# Side-chain replacements in a nanobody against a Butyrivibrio colicin-like immunity protein

A tyrosine on one helix is the landmark of this site on the self-protective colicin-like immunity protein from an unclassified Butyrivibrio. Around it lie small residues, a short loop and several acidic side chains. The binder is a 117-residue nanobody. All structures and binding effects here are computed, and none is measured.

Target sequence: MEKVLGLFKELLQFFKNYGDSRITPQYKSLQGAIEYLESDALEEDKVDCIEACYRSLYPPREGLSEFYVFNKDADRMNEINSELERIKGELGRAVAAVLDQ

Starting nanobody: DVQLVESGGGVVQPGGSLRLSCVASGYTISNSDLGWYRQAPGKEREKVAHILFFGLTSYADSAKGRFTISRDESKNTVYLQMNSLRPEDTAAYYCRAYDLREAALYWGQGTLVTVSS

Backbone model:
């Protein structure tokens, strides 16, 4: 639970630094989920929130499925997008651990 | 006093549809997480669908693509639209509400759904 919350916060901060209108729905979903996970909601409902928020990050052909950051400096662009890929990978694993089938 | 009253259950053939309603009284559902659970004889109660207070929905794998949860705040009501019903959907269906402001959990008394040929 707390690892996913931390990674949602990291992703939200990444979007604050580098995002644009392409990921506005994902940004809003993250804001809502973070607020919810920090509330007095029931733990089982927080798990549902994590699953639903994570799914909303990856709609077909938009969101995190196709998002990357453009920068005129190629080295800087690679650095920024490598950080995004780290966050995405860690988040996927943390979410899978919370949803433990 | 808070009360949740379910309706819309009944007997239906496989492939049929039902719409369950849950009317809340004694409080307003606007700041609540709402859900539908079900329990078949001899089995544990399981989540079917949730709608969180900020609009996010979640479904059990068995319900995805067939069931839709929604709410109407003007009627203080939560719904479960059930399509393409199967015999394994036979259960008592319960409305659940969690009031985030009061930290209070409420359950309805249940409505029976029977899917049989």
């Amino acid at each position: 639970m707390e690892k996913v919350l931390g990674l949602f916060k990291e992703l939200l901060q990444f979007f604050k630094n580098y995002g644009d209108s392409r990921i506005t729905p994902q940004y809003k979903s993250l804001q809502g989920a973070i607020e919810y996970l920090e509330s007095d909601a029931l733990e089982e409902d927080k798990v549902d929130c994590i699953e639903a928020c994570y799914r909303s990050l990856y709609p077909p052909r938009e969101g995190l499925s196709e998002f990357y950051v453009f920068n005129k400096d190629a080295d800087r662009m690679n650095e920024i997008n490598s950080e995004l890929e780290r966050i995405k990978g860690e988040l996927g694993r943390a979410v899978a651990a919370v949803l433990d089938q | 006093d808070v009360q949740l009253v379910e309706s819309g259950g009944g007997v239906v053939q496989p492939g049929g549809s039902l719409r369950l309603s849950c009317v809340a009284s004694g409080y307003t559902i606007s700041n609540s997480d709402l859900g539908w659970y079900r329990q078949a004889p001899g089995k544990e109660r399981e989540k079917v669908a949730h709608i969180l207070f900020f609009g996010l929905t979640s479904y059990a794998d068995s319900a995805k693509g067939r069931f839709t949860i929604s709410r109407d705040e003007s009627k203080n009501t939560v719904y479960l639209q059930m399509n393409s019903l199967r015999p394994e959907d036979t259960a008592a269906y319960y409305c659940r509400a969690y009031d985030l402001r009061e930290a209070a959990l409420y359950w309805g008394q249940g409505t029976l759904v029977t899917v049989s040929s």

Numbering runs sequentially along each chain, without an antibody scheme. Target residues are always labelled as such, and all others belong to the binder. At the start, Asp33 in the binding loop CDR1 and Leu52, Phe53 and Phe54 in CDR2 surround target Tyr36, while CDR3 reaches the target's Asp40 to Leu42 loop. Each variant is built on the best design so far, called the reference.

## Phe54Ile + Asp99Ser + Leu100Phe

For the binder carrying Phe54Ile + Asp99Ser + Leu100Phe, predicted association is disfavored relative to the starting design, which remains the reference. Phe54 covers target Gly32, Ala33, Tyr36 and Cys49. In CDR3, Leu100 meets target Ala41 and Asp99 has no lasting partner. The variant cannot be placed reliably, so contacts do not explain the loss.

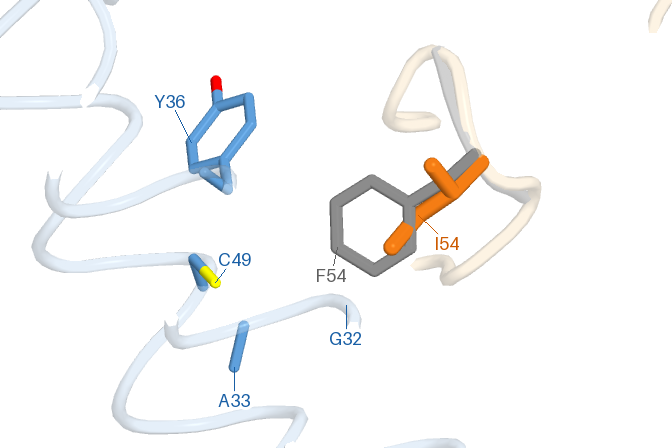
Phe54Ile is laid onto the earlier pose, with the old side chain gray, the new one orange and target Gly32, Ala33, Tyr36 and Cys49 blue. Only one of the repeated predictions is pictured each time, with dashes for its possible hydrogen bonds; only those that persist from model to model count as bonds in the text.

## Asp33Tyr + Ser58Arg + Tyr98Phe

Asp33Tyr + Ser58Arg + Tyr98Phe is predicted to make a looser binder than the reference. Asp33 hydrogen-bonds to target Tyr36, Tyr98 in CDR3 to the backbone of target Asp40, and Ser58 in CDR2 rests against target Asp48. Lost hydrogen bonds or added bulk could be responsible, but the new pose is too uncertain to tell.

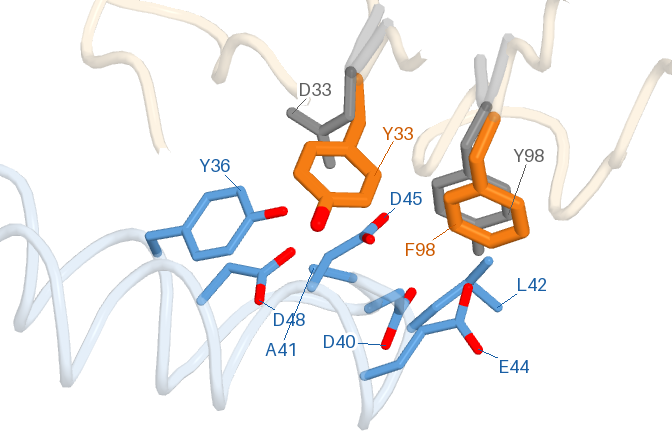
Asp33Tyr + Tyr98Phe is laid onto the earlier pose near target Tyr36, Asp40, Ala41 and Leu42.

## Leu52Phe + Ser58Thr + Arg96Lys

The prediction for Leu52Phe + Ser58Thr + Arg96Lys places it far above the reference, and it becomes the new reference. Phe52 keeps leucine's contacts with target Tyr36 and Cys49 and adds target Asp48, while Thr58 extends to target Ala52. In CDR3, Lys96 retains the salt bridge to target Asp45 but loses the one to target Glu44.

Fuller packing may outweigh that loss and the hydrogen bonds given up by Tyr37 and His50, though this variant cannot apportion the credit.

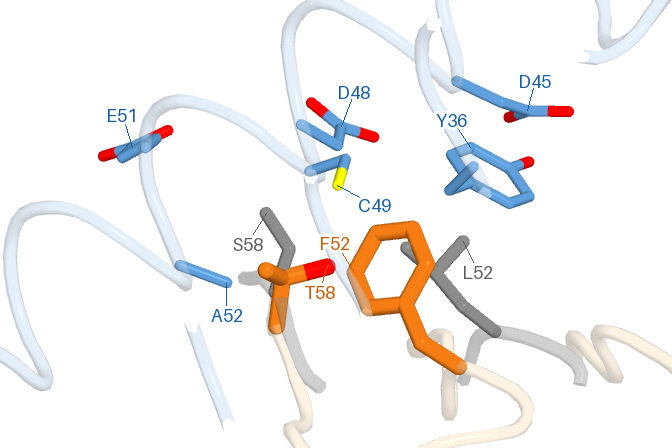
Leu52Phe + Ser58Thr is shown with target Tyr36, Asp48, Cys49 and Ala52.

## Thr58Ser + Lys96Arg + Leu100Gln

When you put Thr58Ser + Lys96Arg + Leu100Gln into the binder, predicted affinity rises. Two replacements are reversions: Ser58 now only skims the surface, and Arg96 again pairs with target Glu44 and Asp45. Where Leu100 leaned on target Tyr36, Gln100 hydrogen-bonds to target Ser39 and the backbone of target Asp40. Either polar gain could help. All three replacements carry forward, along with Phe52.

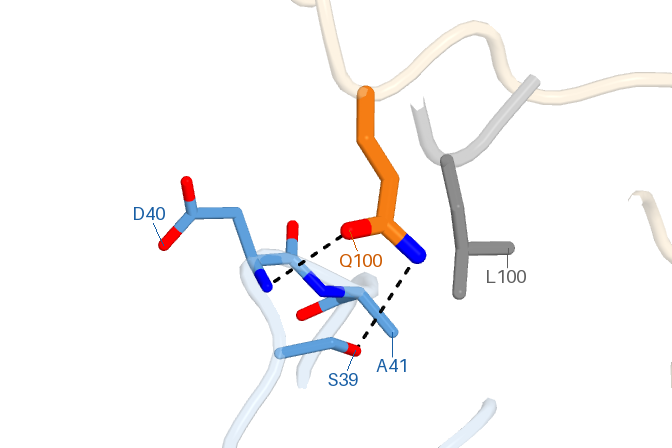
Leu100Gln appears beside target Ser39, Asp40 and Ala41, with the old binder laid onto the new pose.

## His50Tyr + Ser58Gly + Arg96Gln

With His50Tyr + Ser58Gly + Arg96Gln, modelled association is less favorable than for the reference. Position 50 in CDR2 shifts from target Asp45 to target Asp48, and Gly58 hardly reaches the surface. Neutral Gln96 forfeits both salt bridges, while Asp33 loses its hydrogen bond to target Tyr36. Removing a positive charge from this acidic patch is one plausible cost.

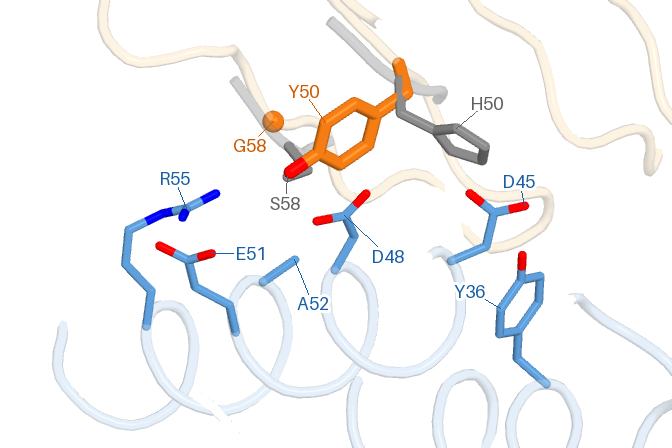
His50Tyr + Ser58Gly is shown with target Asp45, Asp48 and Arg55.

## Asp33Gln

Asp33Gln is expected to make a much looser binder than the reference. Glutamine removes a negative charge near target Asp45, which might seem helpful. However, it touches target Tyr36 without the aspartate's hydrogen bond, and Gln100 loses its bonds to the target loop. Although His50 and Tyr98 gain hydrogen bonds, the shorter aspartate's fit seems worth more than relief from repulsion.

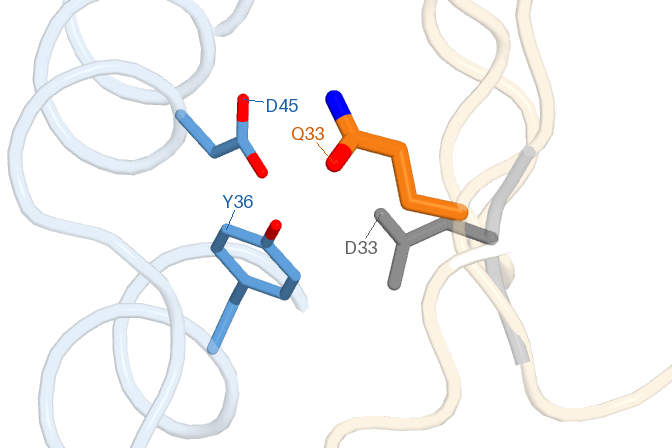
Asp33Gln is shown beside target Tyr36 and Asp45.

## Tyr98Arg

Computation places Tyr98Arg above the reference, and the replacement is kept. Tyrosine lay against target Ala41 and Leu42. Arginine keeps the first contact and hydrogen-bonds to target Ser39, as Gln100 releases its bonds to that loop. Ala103 also settles against target Asp40. A long, positively charged hydrogen-bond donor plausibly suits this acidic neighborhood, even without a salt bridge.

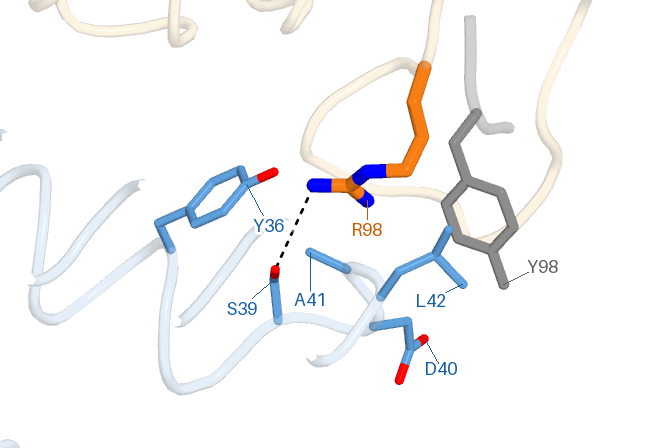
Tyr98Arg is shown with target Ser39, Asp40, Ala41 and Leu42.

## Phe54Tyr + Leu56Lys + Arg96Lys

When you introduce Phe54Tyr + Leu56Lys + Arg96Lys, predicted affinity falls sharply. The nanobody changes pose: Tyr54 leaves the patch around target Gly32, Lys56 in CDR2 leaves target Ala52, Cys53 and Ser56, and both engage target Glu51. Lys96 still pairs with target Asp45. The new polar contacts apparently cannot replace the nonpolar packing of CDR2.

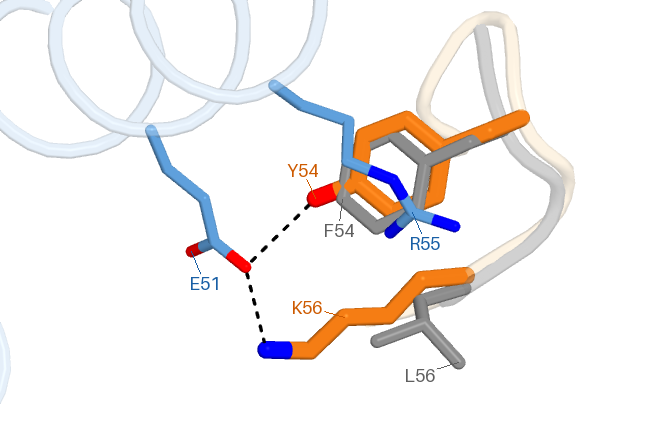
Phe54Tyr + Leu56Lys appears with target Glu51 and Arg55, with the old binder laid onto the new pose.

## Phe54Asn

For the binder carrying Phe54Asn, predicted association is strongly disfavored relative to the reference. The phenyl ring covers target Ser29, Gly32, Ala33 and Cys49, and with asparagine no dependable pose emerges. A polar amide may be costly to bury against this largely nonpolar patch.

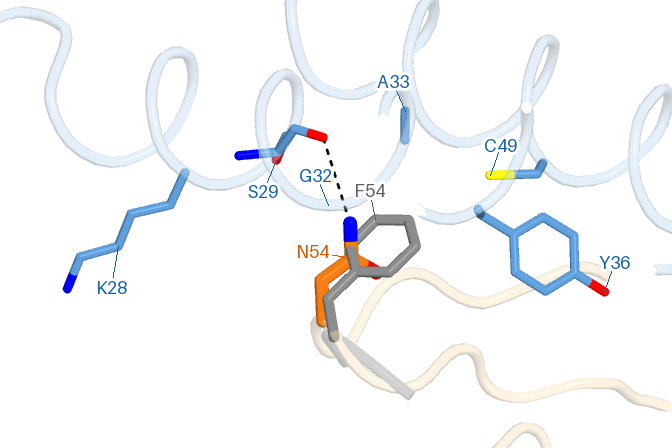
Phe54Asn is shown with target Ser29, Gly32, Ala33 and Cys49.

## Phe54Pro

Phe54Pro is predicted to make the binder neither tighter nor looser, and the reference keeps Phe54. Proline holds none of the ring's contacts, but Phe52 gains target Ala52 and Phe53 gains target Ala33. Losing the ring therefore cannot by itself explain the asparagine result. Proline may compensate by restricting the loop to a useful shape.

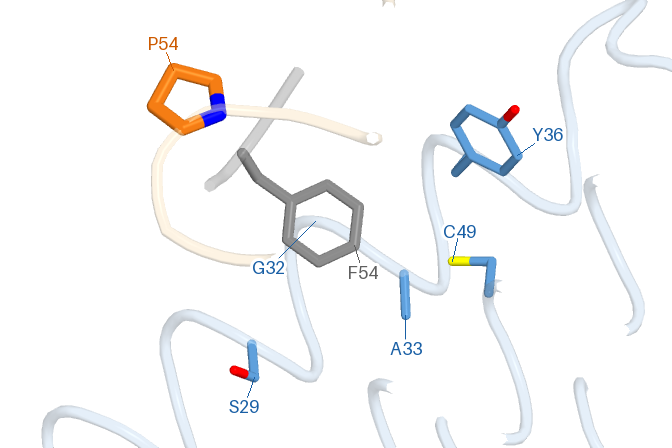
Phe54Pro is shown with target Ser29, Gly32, Ala33 and Cys49.

## Phe52Tyr + Leu56Tyr + Ser58Asn

Modelling puts Phe52Tyr + Leu56Tyr + Ser58Asn far below the reference. Position 52 gains a hydroxyl where it meets target Tyr36, Asp48 and Cys49, and position 56 gains a ring by target Ala52 and Cys53. Ser58 has little contact to lose. Crowding is possible, but there is no trustworthy pose to confirm it.

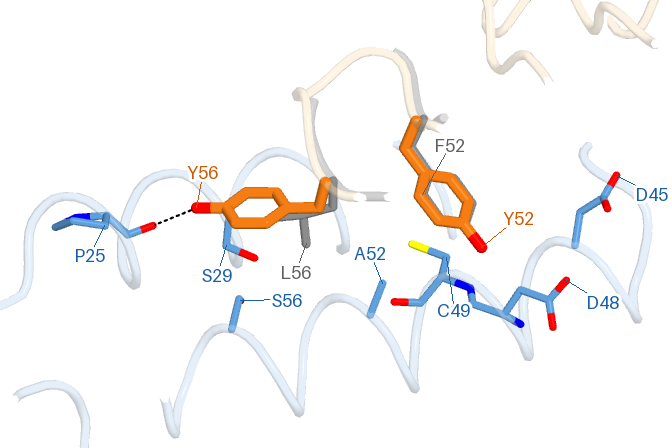
Phe52Tyr + Leu56Tyr is shown with target Asp48, Cys49, Ala52 and Ser56.

## Asp33Ser + Phe53Lys + Ser58Pro

When you put in Asp33Ser + Phe53Lys + Ser58Pro, computed affinity drops steeply. Two partners of target Tyr36 change together: the hydrogen-bonding Asp33 and Phe53, which also covers target Gly32 and Glu35. Proline may additionally strain the backbone. With the variant's placement unresolved, these remain guesses at the cause.

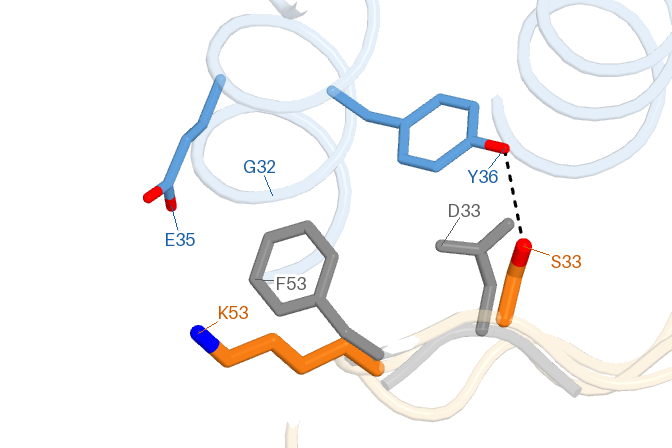
Asp33Ser + Phe53Lys is shown with target Gly32, Glu35 and Tyr36.

## Phe53Ala + Arg98Tyr + Ala103Leu

With Phe53Ala + Arg98Tyr + Ala103Leu, predicted association is disfavored relative to the reference. Ala53 loses the ring's contacts with target Gly32, Glu35 and Tyr36. Tyr98 regains target Leu42 but lacks the hydrogen bond to target Ser39, and Leu103 in CDR3 merely brushes target Asp40. Any of these losses could contribute.

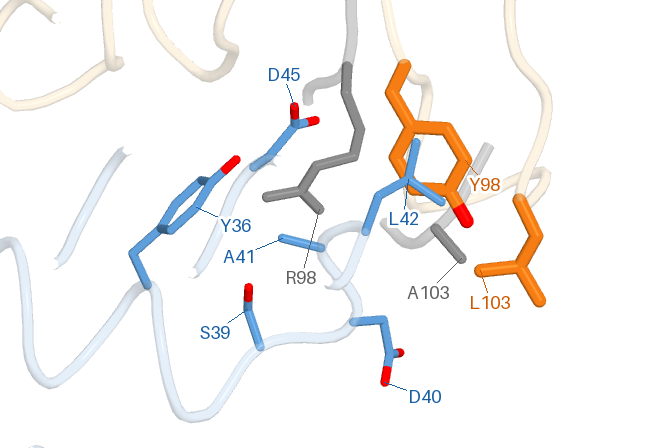
Arg98Tyr + Ala103Leu is shown with target Ser39, Asp40, Ala41 and Leu42.

## Phe52Leu

Phe52Leu is predicted to make a far looser binder than the reference. Leucine still meets target Tyr36 and Cys49 but misses target Asp48, and Ala103 and Leu105 lose their hold on the target loop. This reversion isolates position 52, supporting the idea that the broader, flat phenyl ring contributed to the earlier gain.

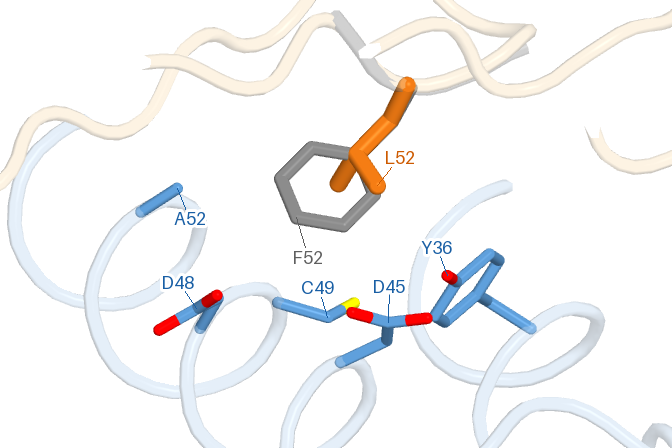
Phe52Leu is shown with target Tyr36, Asp48 and Cys49.

## Phe52Trp

The calculation places Phe52Trp far below the reference. Tryptophan keeps phenylalanine's partners and adds target Ala52, but its neighbors pay: Phe53 loses target Gly32 and Tyr36, and Phe54 loses target Cys49. The larger ring probably props the loop away from the surface. Taken with leucine, this suggests a narrow size preference.

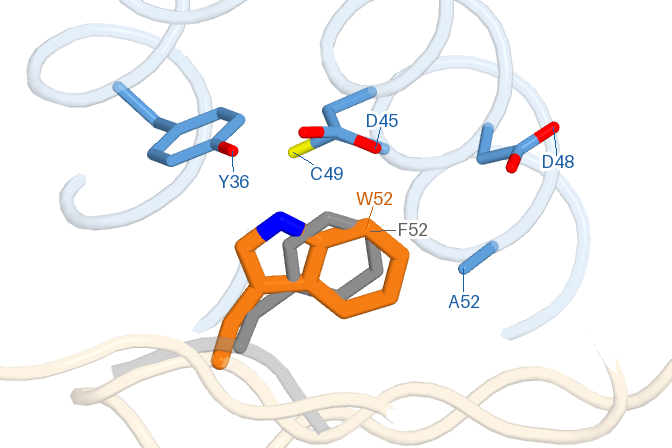
Phe52Trp is shown with target Tyr36, Asp48, Cys49 and Ala52.

## Leu56Phe + Gln100Asn + Leu105Val

When you introduce Leu56Phe + Gln100Asn + Leu105Val, expected affinity falls a long way. In the reference, Leu56 fits against target Ala52, Cys53 and Ser56, Leu105 in CDR3 meets target Leu42, and Gln100 makes only glancing contact. Phenylalanine may be too bulky or valine too short, but no reliable pose settles the question.

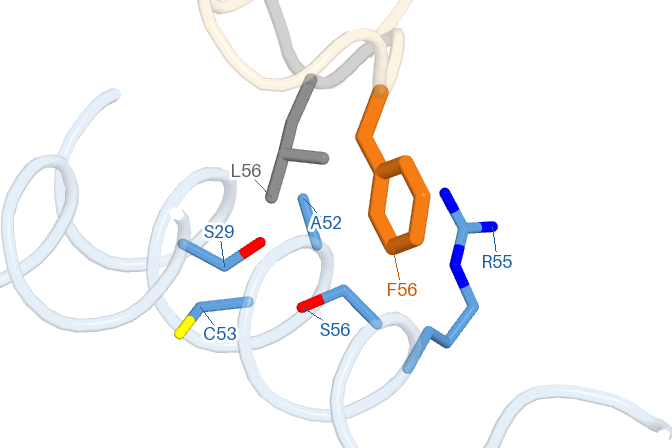
Leu56Phe is shown with target Ala52, Cys53 and Ser56.

## Arg96Pro

For the binder carrying Arg96Pro, modelled association is much less favorable than for the reference. The salt bridge to target Asp45 disappears, and Arg98 loses target Ser39 and Ala41. A new salt bridge from framework Lys64 to target Glu51 does not compensate. Proline removes the charge and may also distort CDR3, so the two effects cannot be separated.

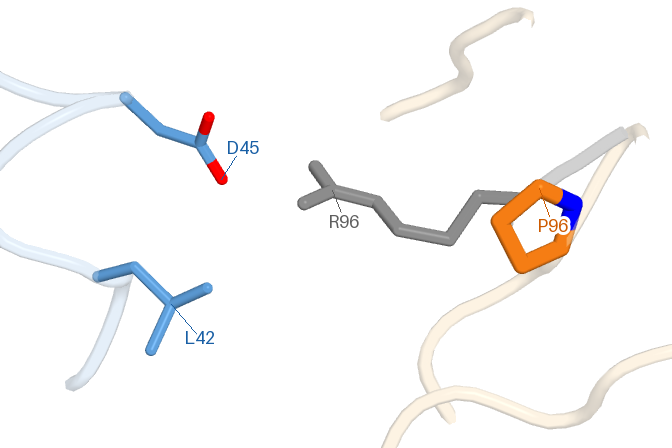
Arg96Pro is shown with target Leu42 and Asp45.

## Phe52Tyr + Leu56Arg + Arg98Thr

Phe52Tyr + Leu56Arg + Arg98Thr is expected to make a much looser binder than the reference. The modelled nanobody moves to another surface, where Tyr52 meets target Arg76, Glu79 and Ile80, and Arg56 forms salt bridges with target Glu79 and Glu83. Thr98 has no stable partner. The move probably reflects a poor fit at the original site.

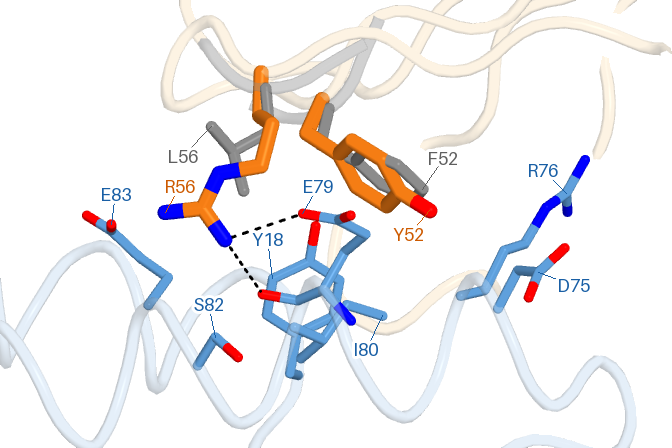
Phe52Tyr + Leu56Arg appears with target Arg76, Glu79, Ile80 and Glu83, with the old binder laid onto the new pose.

## Leu56Thr + Thr57Leu + Arg96Tyr

The prediction for Leu56Thr + Thr57Leu + Arg96Tyr places it far below the reference. Threonine offers less nonpolar surface to target Ala52 and Cys53, and tyrosine cannot form a salt bridge with target Asp45. The original Thr57 in CDR2 only grazes target Ala52. The new pose is uncertain, leaving the cause open.

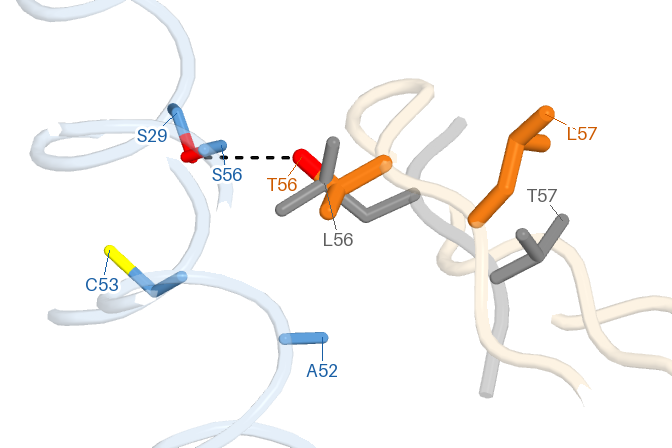
Leu56Thr + Thr57Leu is shown with target Ser29, Ala52, Cys53 and Ser56.

## Leu52Phe + Tyr98Arg + Leu100Gln

The best design overall carries Leu52Phe + Tyr98Arg + Leu100Gln. It is predicted to bind far better than the starting nanobody, and its interface is modelled with confidence.

Final sequence: DVQLVESGGGVVQPGGSLRLSCVASGYTISNSDLGWYRQAPGKEREKVAHIFFFGLTSYADSAKGRFTISRDESKNTVYLQMNSLRPEDTAAYYCRARDQREAALYWGQGTLVTVSS

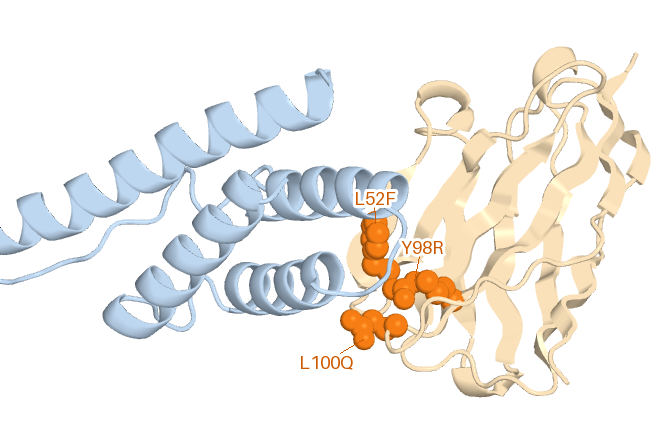
The whole final complex shows the target in pale blue and the binder in pale orange, with side chains that differ from the start as orange spheres.

## What this target wants from a binder

The predictions favor a nonpolar CDR2 gathered around target Tyr36 and Cys49. Phenylalanine suits position 52 far better than either leucine or tryptophan. Phe53 and Leu56 extend the packing, although neither is tested alone. Position 54 accepts phenylalanine or proline, but not asparagine.

Beside this patch, the predictions favor specific polar partners: Asp33 for target Tyr36, Arg96 for target Asp45 and Arg98 for target Ser39. Framework Lys47 adds a salt bridge to target Asp48. Gln100 ends with little contact, and its own contribution is unknown.

They argue against changing the size of residue 52, giving up the Asp33 hydrogen bond or removing the positive charge at 96. Every combination that adds a charge to CDR2 also fares worse. An extra contact is a poor trade when it displaces neighboring side chains or shifts the whole pose.